The target was an ASCH domain-containing protein from Pseudomonas, possibly a single domain of a longer chain. Its binding site spanned several strands, the adjoining loops and a helix.

Target sequence: MVAFNFMARFAPSVEDGTKRQTIRAAGKRRPPRRGEQLQLYTGMRTRNCRLLRTAPCKAVYPIAMDLAARRVRVQTGDVMGELDAEEVNHLAQADGFATAADFFEYFAATHGQTFAGHLIEWEV

Starting minibinder, 66 residues: DDDEADRRAFNEILRDLRRFVRSMGRTLEDFLERPADFSPIAVRIYVKELRKTSGGRRLLERYGIR

This is the structural model for those sequences.
């Protein structure tokens, strides 16, 4: 059982199933594994905490971003693949951003020049 | 030589892909016949890597994958 919090701006799309992924920075806790149940919240640690959805983890991929150069690499198995511009656009939209530019600006504001973490997908 | 390196690269990608799909209870044939059942990101990465090798290009052509 793994819990993720979502900002209010993403909550509607998580709840209705149109957002089916999140990108989380590497930290002290392990990422979820395929098959683990995810609890997707908004307002965690507040009086307005609400469960948006419970869903099984579909896949977890290591992801690295050069936020200044706007380059994204995703690992599947032992393969590290760099995404082209079209793939980055699709990733940004799947993550709940209108454009790739908005996506990179968001991550740069919160993580600076580089990001390392996991792309986490769930079944809907 | 270049042919050997190409074959080695293909076999490494295939081995990795087979392990990847098996972790999901699926097969290589499932991936090639029904790529829509898999994460779009994973499909794009593996197809791109396969295209770098002669064997991979032939395999993708056999299954009609661009």
């Amino acid at each position: 059982m793994v819990a993720f919090n979502f900002m209010a701006r993403f909550a509607p799309s998580v709840e209705d199933g149109t957002k089916r992924q999140t990108i989380r920075a590497a930290g002290k806790r392990r990422p979820p594994r395929r098959g683990e149940q995810l609890q997707l919240y908004t307002g965690m640690r507040t009086r307005n905490c609400r469960l948006l959805r419970t869903a099984p983890c579909k896949a977890v991929y290591p992801i690295a971003m050069d936020l200044a150069a706007r380059r994204v690499r995703v690992q599947t198995g032992d393969v590290m693949g760099e995404l082209d511009a079209e793939e980055v656009n699709h990733l940004a939209q799947a993550d709940g951003f209108a454009t790739a530019a908005d996506f990179f600006e968001y991550f740069a504001a919160t993580h600076g020049q580089t990001f390392a973490g996991h792309l986490i997908e769930w079944e809907v | 030589d270049d042919d050997e390196a190409d074959r080695r690269a293909f076999n490494e990608i295939l081995r990795d892909l087979r392990r990847f799909v098996r972790s999901m209870g699926r097969t290589l044939e499932d991936f090639l016949e029904r790529p829509a059942d898999f994460s779009p990101i994973a499909v794009r990465i593996y197809v791109k890597e396969l295209r770098k090798t002669s064997g991979g290009r032939r395999l993708l052509e056999r299954y009609g994958i661009r």

The structures described here were computed, and every effect on binding is a prediction rather than a measurement.

In the starting design, binder helix 1 lay against target loop residues Arg34, Gly77 and Asp78. Binder helix 3 covered target Tyr61, Val74, Thr76, Val79 and Leu83 and reached Glu87 and His90. This design served as the first lead, and each candidate was made by replacing binder residues in the current lead.

Compared with the starting design, the binder carrying Ser39Tyr showed a predicted loss of affinity. Ser39, in the loop just before helix 3, had hydrogen-bonded to target Tyr61 and Glu121. The candidate could not be placed reliably on the target, perhaps because tyrosine holds its hydroxyl much farther from the backbone, beyond a bulky ring.

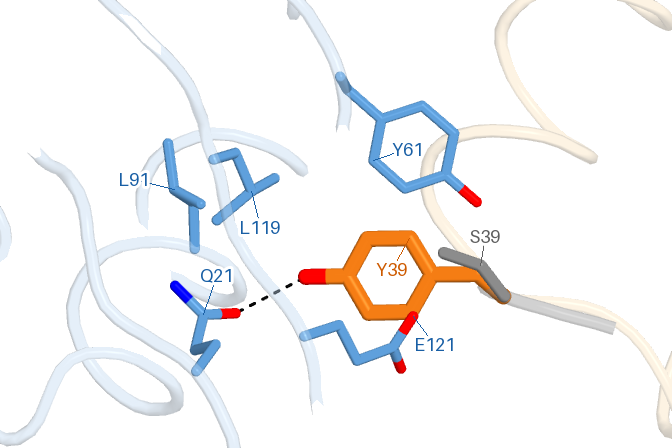
Ser39Tyr is shown near target Tyr61, Leu119 and Glu121, with the old side chain in gray, the new one in orange and target residues in blue. These views use one predicted model apiece and draw its polar contacts as dashes; the text counts only contacts that most of the models share.

The Ser39Pro/Lys48Phe candidate underperformed the current lead in predicted binding, and its position was uncertain. Proline removed the serine hydroxyl, while phenylalanine gave up Lys48's salt bridge to target Glu87 and hydrogen bond to the Glu82 backbone. Either loss could have been responsible.

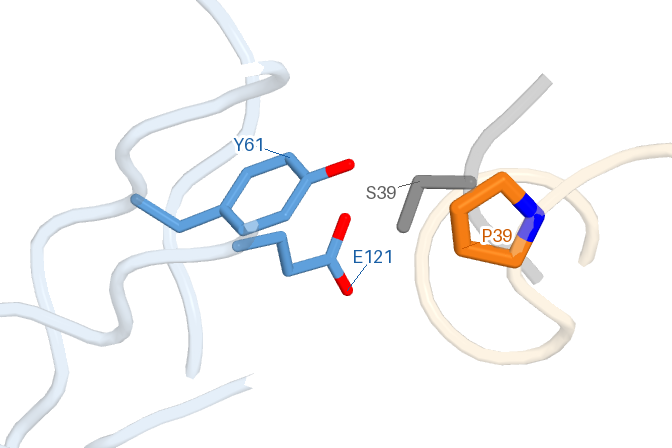
Ser39Pro is shown with target Tyr61 and Glu121.

The computed affinity of Arg19Ile was lower than the current lead's. Arg19, on helix 1, had formed a salt bridge with target Asp78, which a short, uncharged isoleucine cannot make. No dependable binding arrangement emerged, suggesting that the charge pair helped anchor this helix.

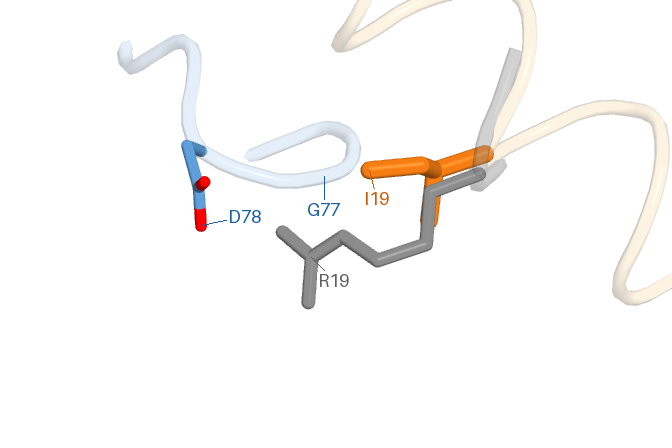
Arg19Ile is shown beside target Gly77 and Asp78.

According to the model, Glu49Asp decreased binding. Glu49, on helix 3, had rested against target Val79, and the candidate had no well-defined placement. Aspartate keeps the charge but is one methylene shorter, so it may have offered the valine too little nonpolar surface.

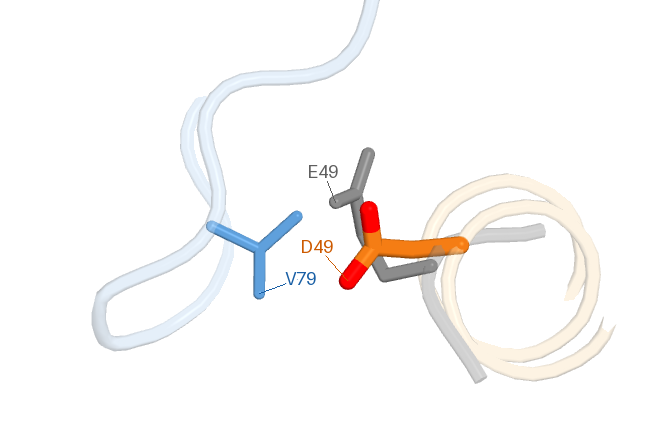
Glu49Asp is shown next to target Val79.

Ala42Gln was expected to strengthen the complex greatly. Alanine at this helix 3 position had contacted only target Tyr61. Glutamine kept that contact and extended to target Thr76, packing against it and forming a hydrogen bond. Target Tyr61 also gained packing from binder Ile41 while losing it from Phe20 and Ser39. The longer, neutral side chain apparently filled unused space and found a polar partner there. This candidate became the current lead.

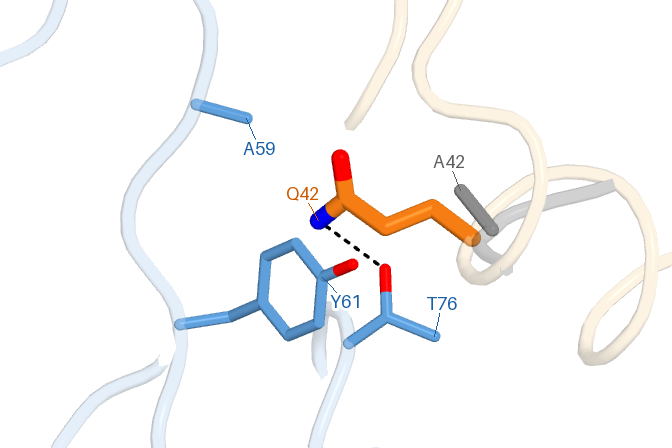
Ala42Gln is shown among target Ala59, Tyr61 and Thr76.

The binder with Ile41Leu/Tyr46Thr was predicted to bind far less tightly than the current lead. Within helix 3, Ile41 had packed against target Tyr61 and Val74, and Tyr46 against Thr76. The model could not settle on a placement. Leucine's different branching or the loss of the tyrosine ring might have spoiled the fit, but the two were not tested separately.

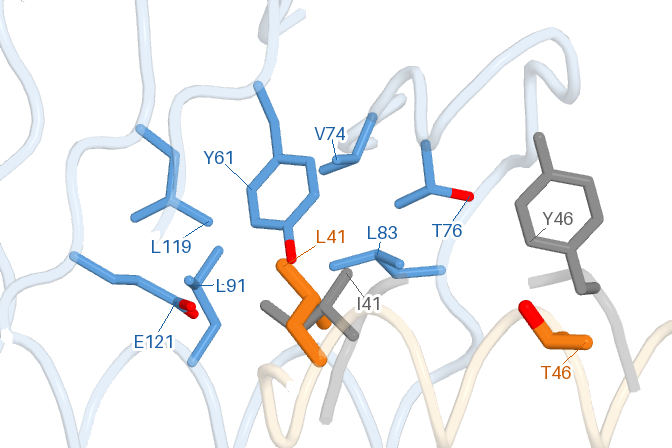
Ile41Leu/Tyr46Thr is shown with target Tyr61, Val74, Thr76 and Leu83.

Relative to the current lead, Ile13His showed a large computed loss of affinity and no trustworthy bound position. Ile13 had only grazed target Val79, so its target contacts did not explain the result. A polar ring may instead have disturbed the packing of helix 1 within the binder.

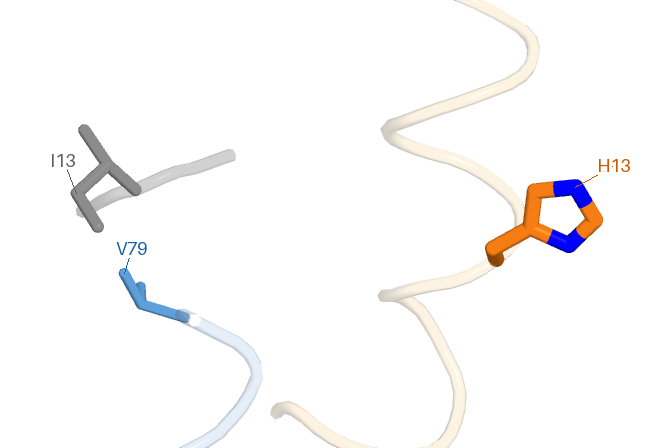
Ile13His is shown near target Val79, with the candidate overlaid on the earlier design's pose.

The modelled binding of Ser39Met fell far short of the current lead's, and the complex was poorly defined. Methionine is flexible but has no hydroxyl to reproduce the hydrogen bonds to target Tyr61 and Glu121. Together with the tyrosine result, this suggested a need for a small polar group.

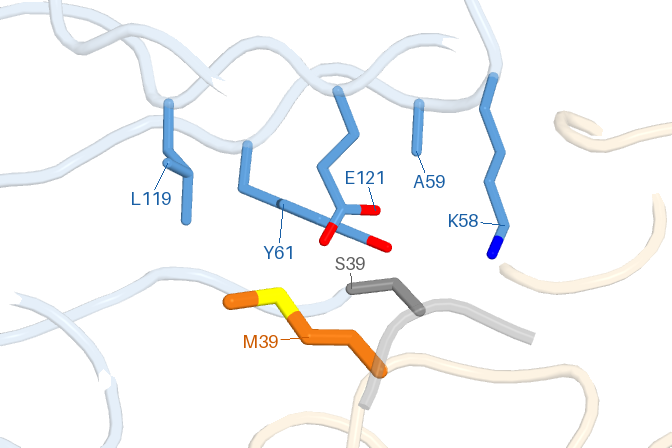
Ser39Met is shown among target Lys58, Tyr61, Leu119 and Glu121.

Ser23Ala/Glu49Tyr had a much lower predicted affinity than the current lead. On helix 1, the backbone of Ser23 had hydrogen-bonded to target Arg34, whereas Ala23 hardly met that residue. Tyr49 kept the packing on target Val79 and added a hydrogen bond to the Met80 backbone. The new bond did not rescue the pair, and which replacement did the harm remained open.

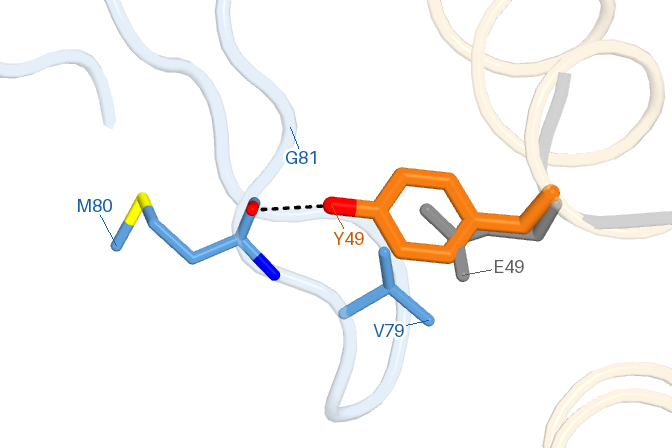
Glu49Tyr is shown beside target Val79, Met80 and Gly81.

In the model, Pro40Ile/Arg44Leu decreased binding sharply and left the binder's location in doubt. Pro40, at the start of helix 3, had only brushed target Glu121, while Arg44 had both packed against and formed a salt bridge with target Glu87. Losing that charge pair was a plausible cause, although the isoleucine could also have contributed.

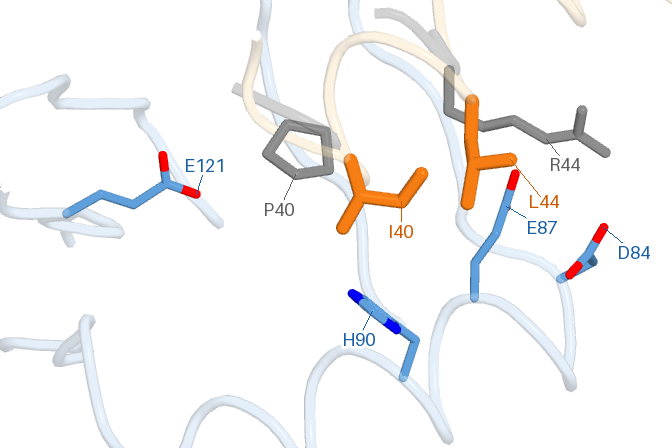
Pro40Ile/Arg44Leu is shown with target Asp84, Glu87, His90 and Glu121.

Pro40Trp was expected to strengthen the complex. Where proline had made almost no contact, tryptophan packed against Glu87, His90 and Leu91 on the target's helix. Its broad ring probably covered surface that proline could not reach. The result also showed that proline was not required here. The candidate became the current lead, carrying both Trp40 and Gln42.

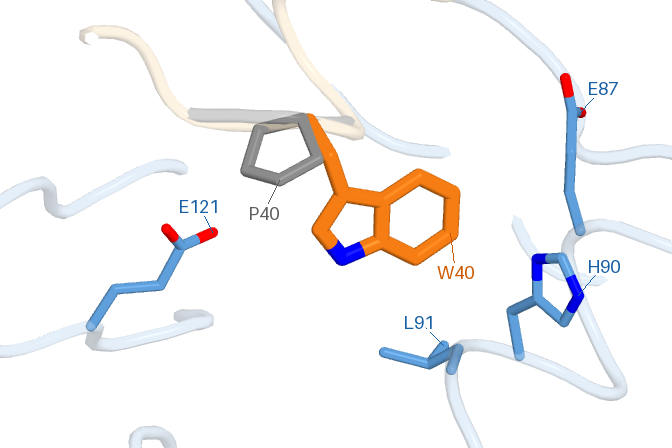
Pro40Trp is shown with target Glu87, His90, Leu91 and Glu121.

The binder with Phe38Tyr was predicted to bind less tightly than the current lead. Phe38, in the loop, had been at the very edge of contact with target Lys58, and tyrosine found no stable partner. Elsewhere, binder Gln42 left target Thr76 and hydrogen-bonded to Tyr61, binder Asp16 lost its packing on target Gly77, and binder Ile41 gained target Leu83. The added hydroxyl may have shifted the binder's seating, but these mixed changes gave no clear explanation.

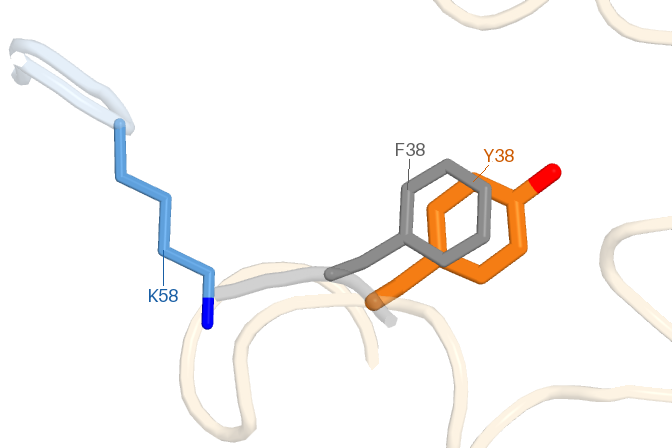
Phe38Tyr is shown near target Lys58.

Against the current lead, Asp3Ser/Asp16Tyr showed a predicted gain in affinity. Position 3 made no lasting target contact with either residue. Asp16, on helix 1, had hydrogen-bonded to the backbone of target Asp78 but also sat close to its negative charge. Tyr16 lost both the bond and the like-charge pairing, and packed against target Asp78 and Val79. Binder Phe20 gained packing on target Thr76, as did binder Ile41 on target Leu83, and Gln42 moved its hydrogen bond from target Thr76 to Tyr61. Reduced repulsion and new aromatic packing were plausible reasons, though neither replacement was tested alone. Both were carried into the new lead.

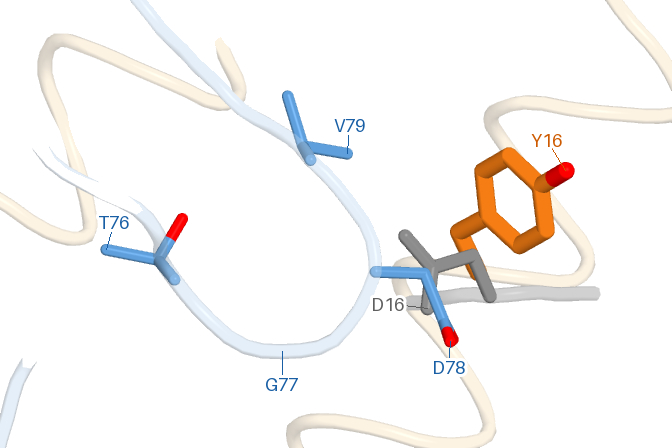
Asp16Tyr is shown beside target Thr76, Gly77, Asp78 and Val79.

The Ile41Gln/Arg44Lys candidate badly underperformed the current lead in computed binding. Gln41 kept contact with target Tyr61 and Val74 and hydrogen-bonded to Thr76, but lost Leu83. Lys44 still lay against target Glu87, without arginine's salt bridges to Asp84 and Glu87. Binder Trp40 also lost target Leu91, and binder Ile45 lost target Val74. An amide in a hydrophobic patch and the missing charge pairs could each have been costly.

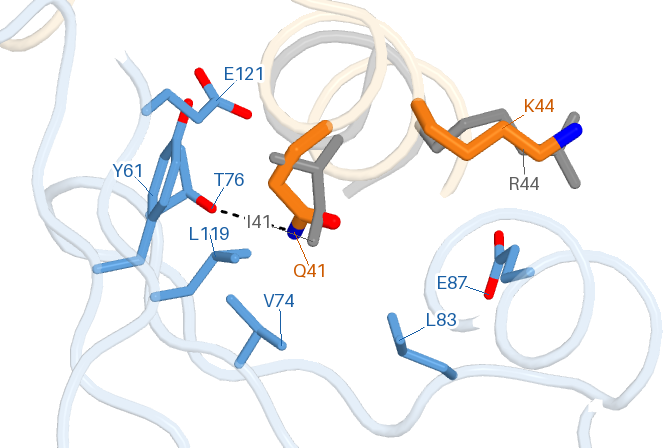
Ile41Gln/Arg44Lys is shown with target Tyr61, Val74, Thr76, Leu83 and Glu87.

The predicted affinity of Ile41Val was about the same as the current lead's. Valine no longer reached target Leu83 but still packed against Tyr61 and Val74. The Leu83 contact therefore seemed dispensable when the side chain stayed nonpolar and beta-branched. The lead kept Ile41.

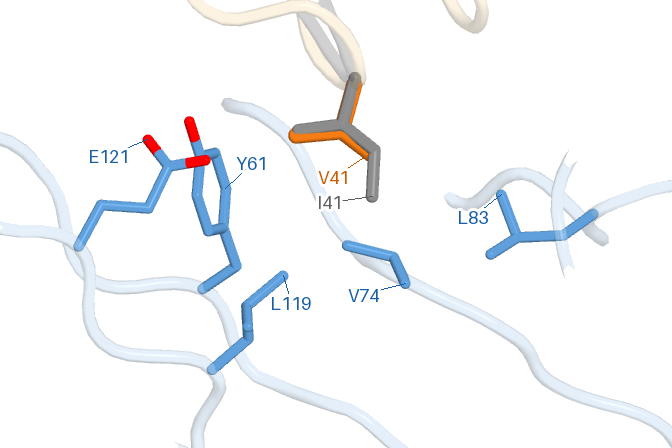
Ile41Val is shown among target Tyr61, Val74 and Leu83.

According to the model, Ile45Val decreased binding. Ile45, on helix 3, had packed against target Val74, Val79 and Gly81. Valine kept Val79 and picked up Thr76, but lost Val74 and Gly81. The shortening tolerated at position 41 apparently left this part of the patch underfilled.

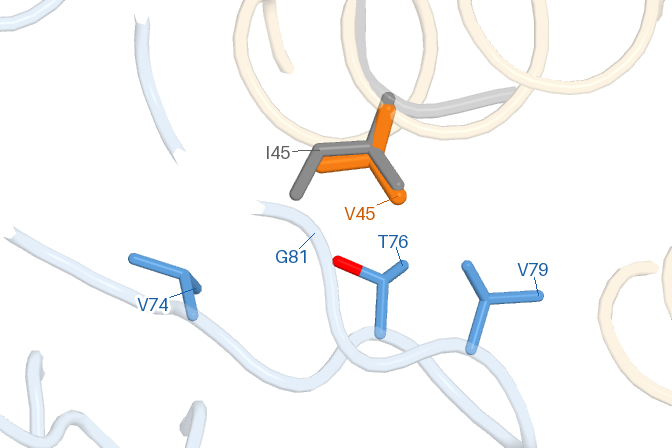
Ile45Val is shown among target Val74, Thr76, Val79 and Gly81.

Ser39His was expected to weaken the complex greatly. Histidine packed against target Tyr61 and Glu121 and kept the hydrogen bond to Glu121, but not the one to Tyr61. Binder Phe20 lost its packing on target Thr76, and binder Ile41 its packing on target Tyr61. Even a polar ring seemed too bulky here, consistent with the tyrosine and methionine results.

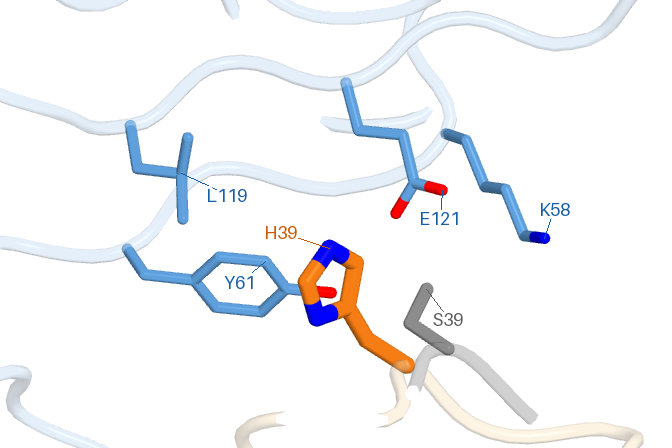
Ser39His is shown with target Lys58, Tyr61, Leu119 and Glu121.

The binder with Gln42Glu was predicted to bind much less tightly than the current lead and could not be positioned with confidence. Gln42 had packed against and hydrogen-bonded to target Tyr61. Glutamate has nearly the same shape, but cannot donate a hydrogen bond and brings a negative charge to a site already rich in acidic residues. The neutral amide thus appeared to matter as well as the length.

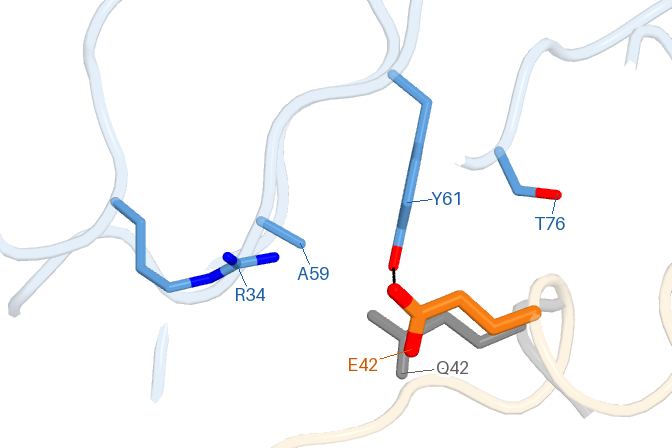
Gln42Glu is shown with target Arg34, Ala59, Tyr61 and Thr76.

The best design overall carried Asp3Ser/Asp16Tyr/Pro40Trp/Ala42Gln. It was predicted to bind far better than the starting design, with a confidently modelled interface.

Final sequence: DDSEADRRAFNEILRYLRRFVRSMGRTLEDFLERPADFSWIQVRIYVKELRKTSGGRRLLERYGIR

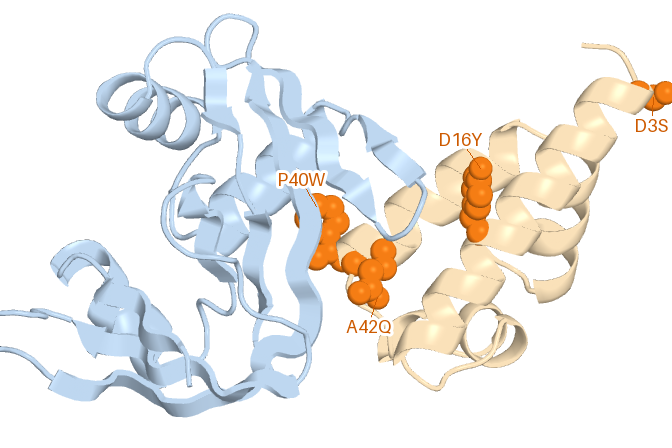
The whole final complex is shown with the target in pale blue, the binder in pale orange and the side chains that differ from the start as orange spheres.

The predictions favored an interface centered on binder helix 3, with a neutral glutamine at 42 against target Tyr61 and a large tryptophan at 40 over target Glu87, His90 and Leu91. The target's hydrophobic patch around Val74 and Val79 was suited by isoleucine or valine at binder position 41 and the longer isoleucine at 45. In the preceding loop, the small hydroxyl of Ser39, bonded to target Tyr61 and Glu121, fared better than every alternative tried.

Around this core, the predictions favored positive charges facing the target's acidic residues, notably binder Arg19 at target Asp78. Binder Arg44 at target Asp84 and Glu87, binder Lys48 at target Glu87, and the preference for binder Tyr16 over aspartate beside target Asp78 fitted the same picture, although these positions, like Ser23 and Tyr46, were changed only in pairs. The replacements to avoid, by these predictions, were bulky residues at 39, a negative charge at 42, shorter side chains at 45 or 49, and added polarity at Ile13 or Phe38, even though those two hardly contacted the target.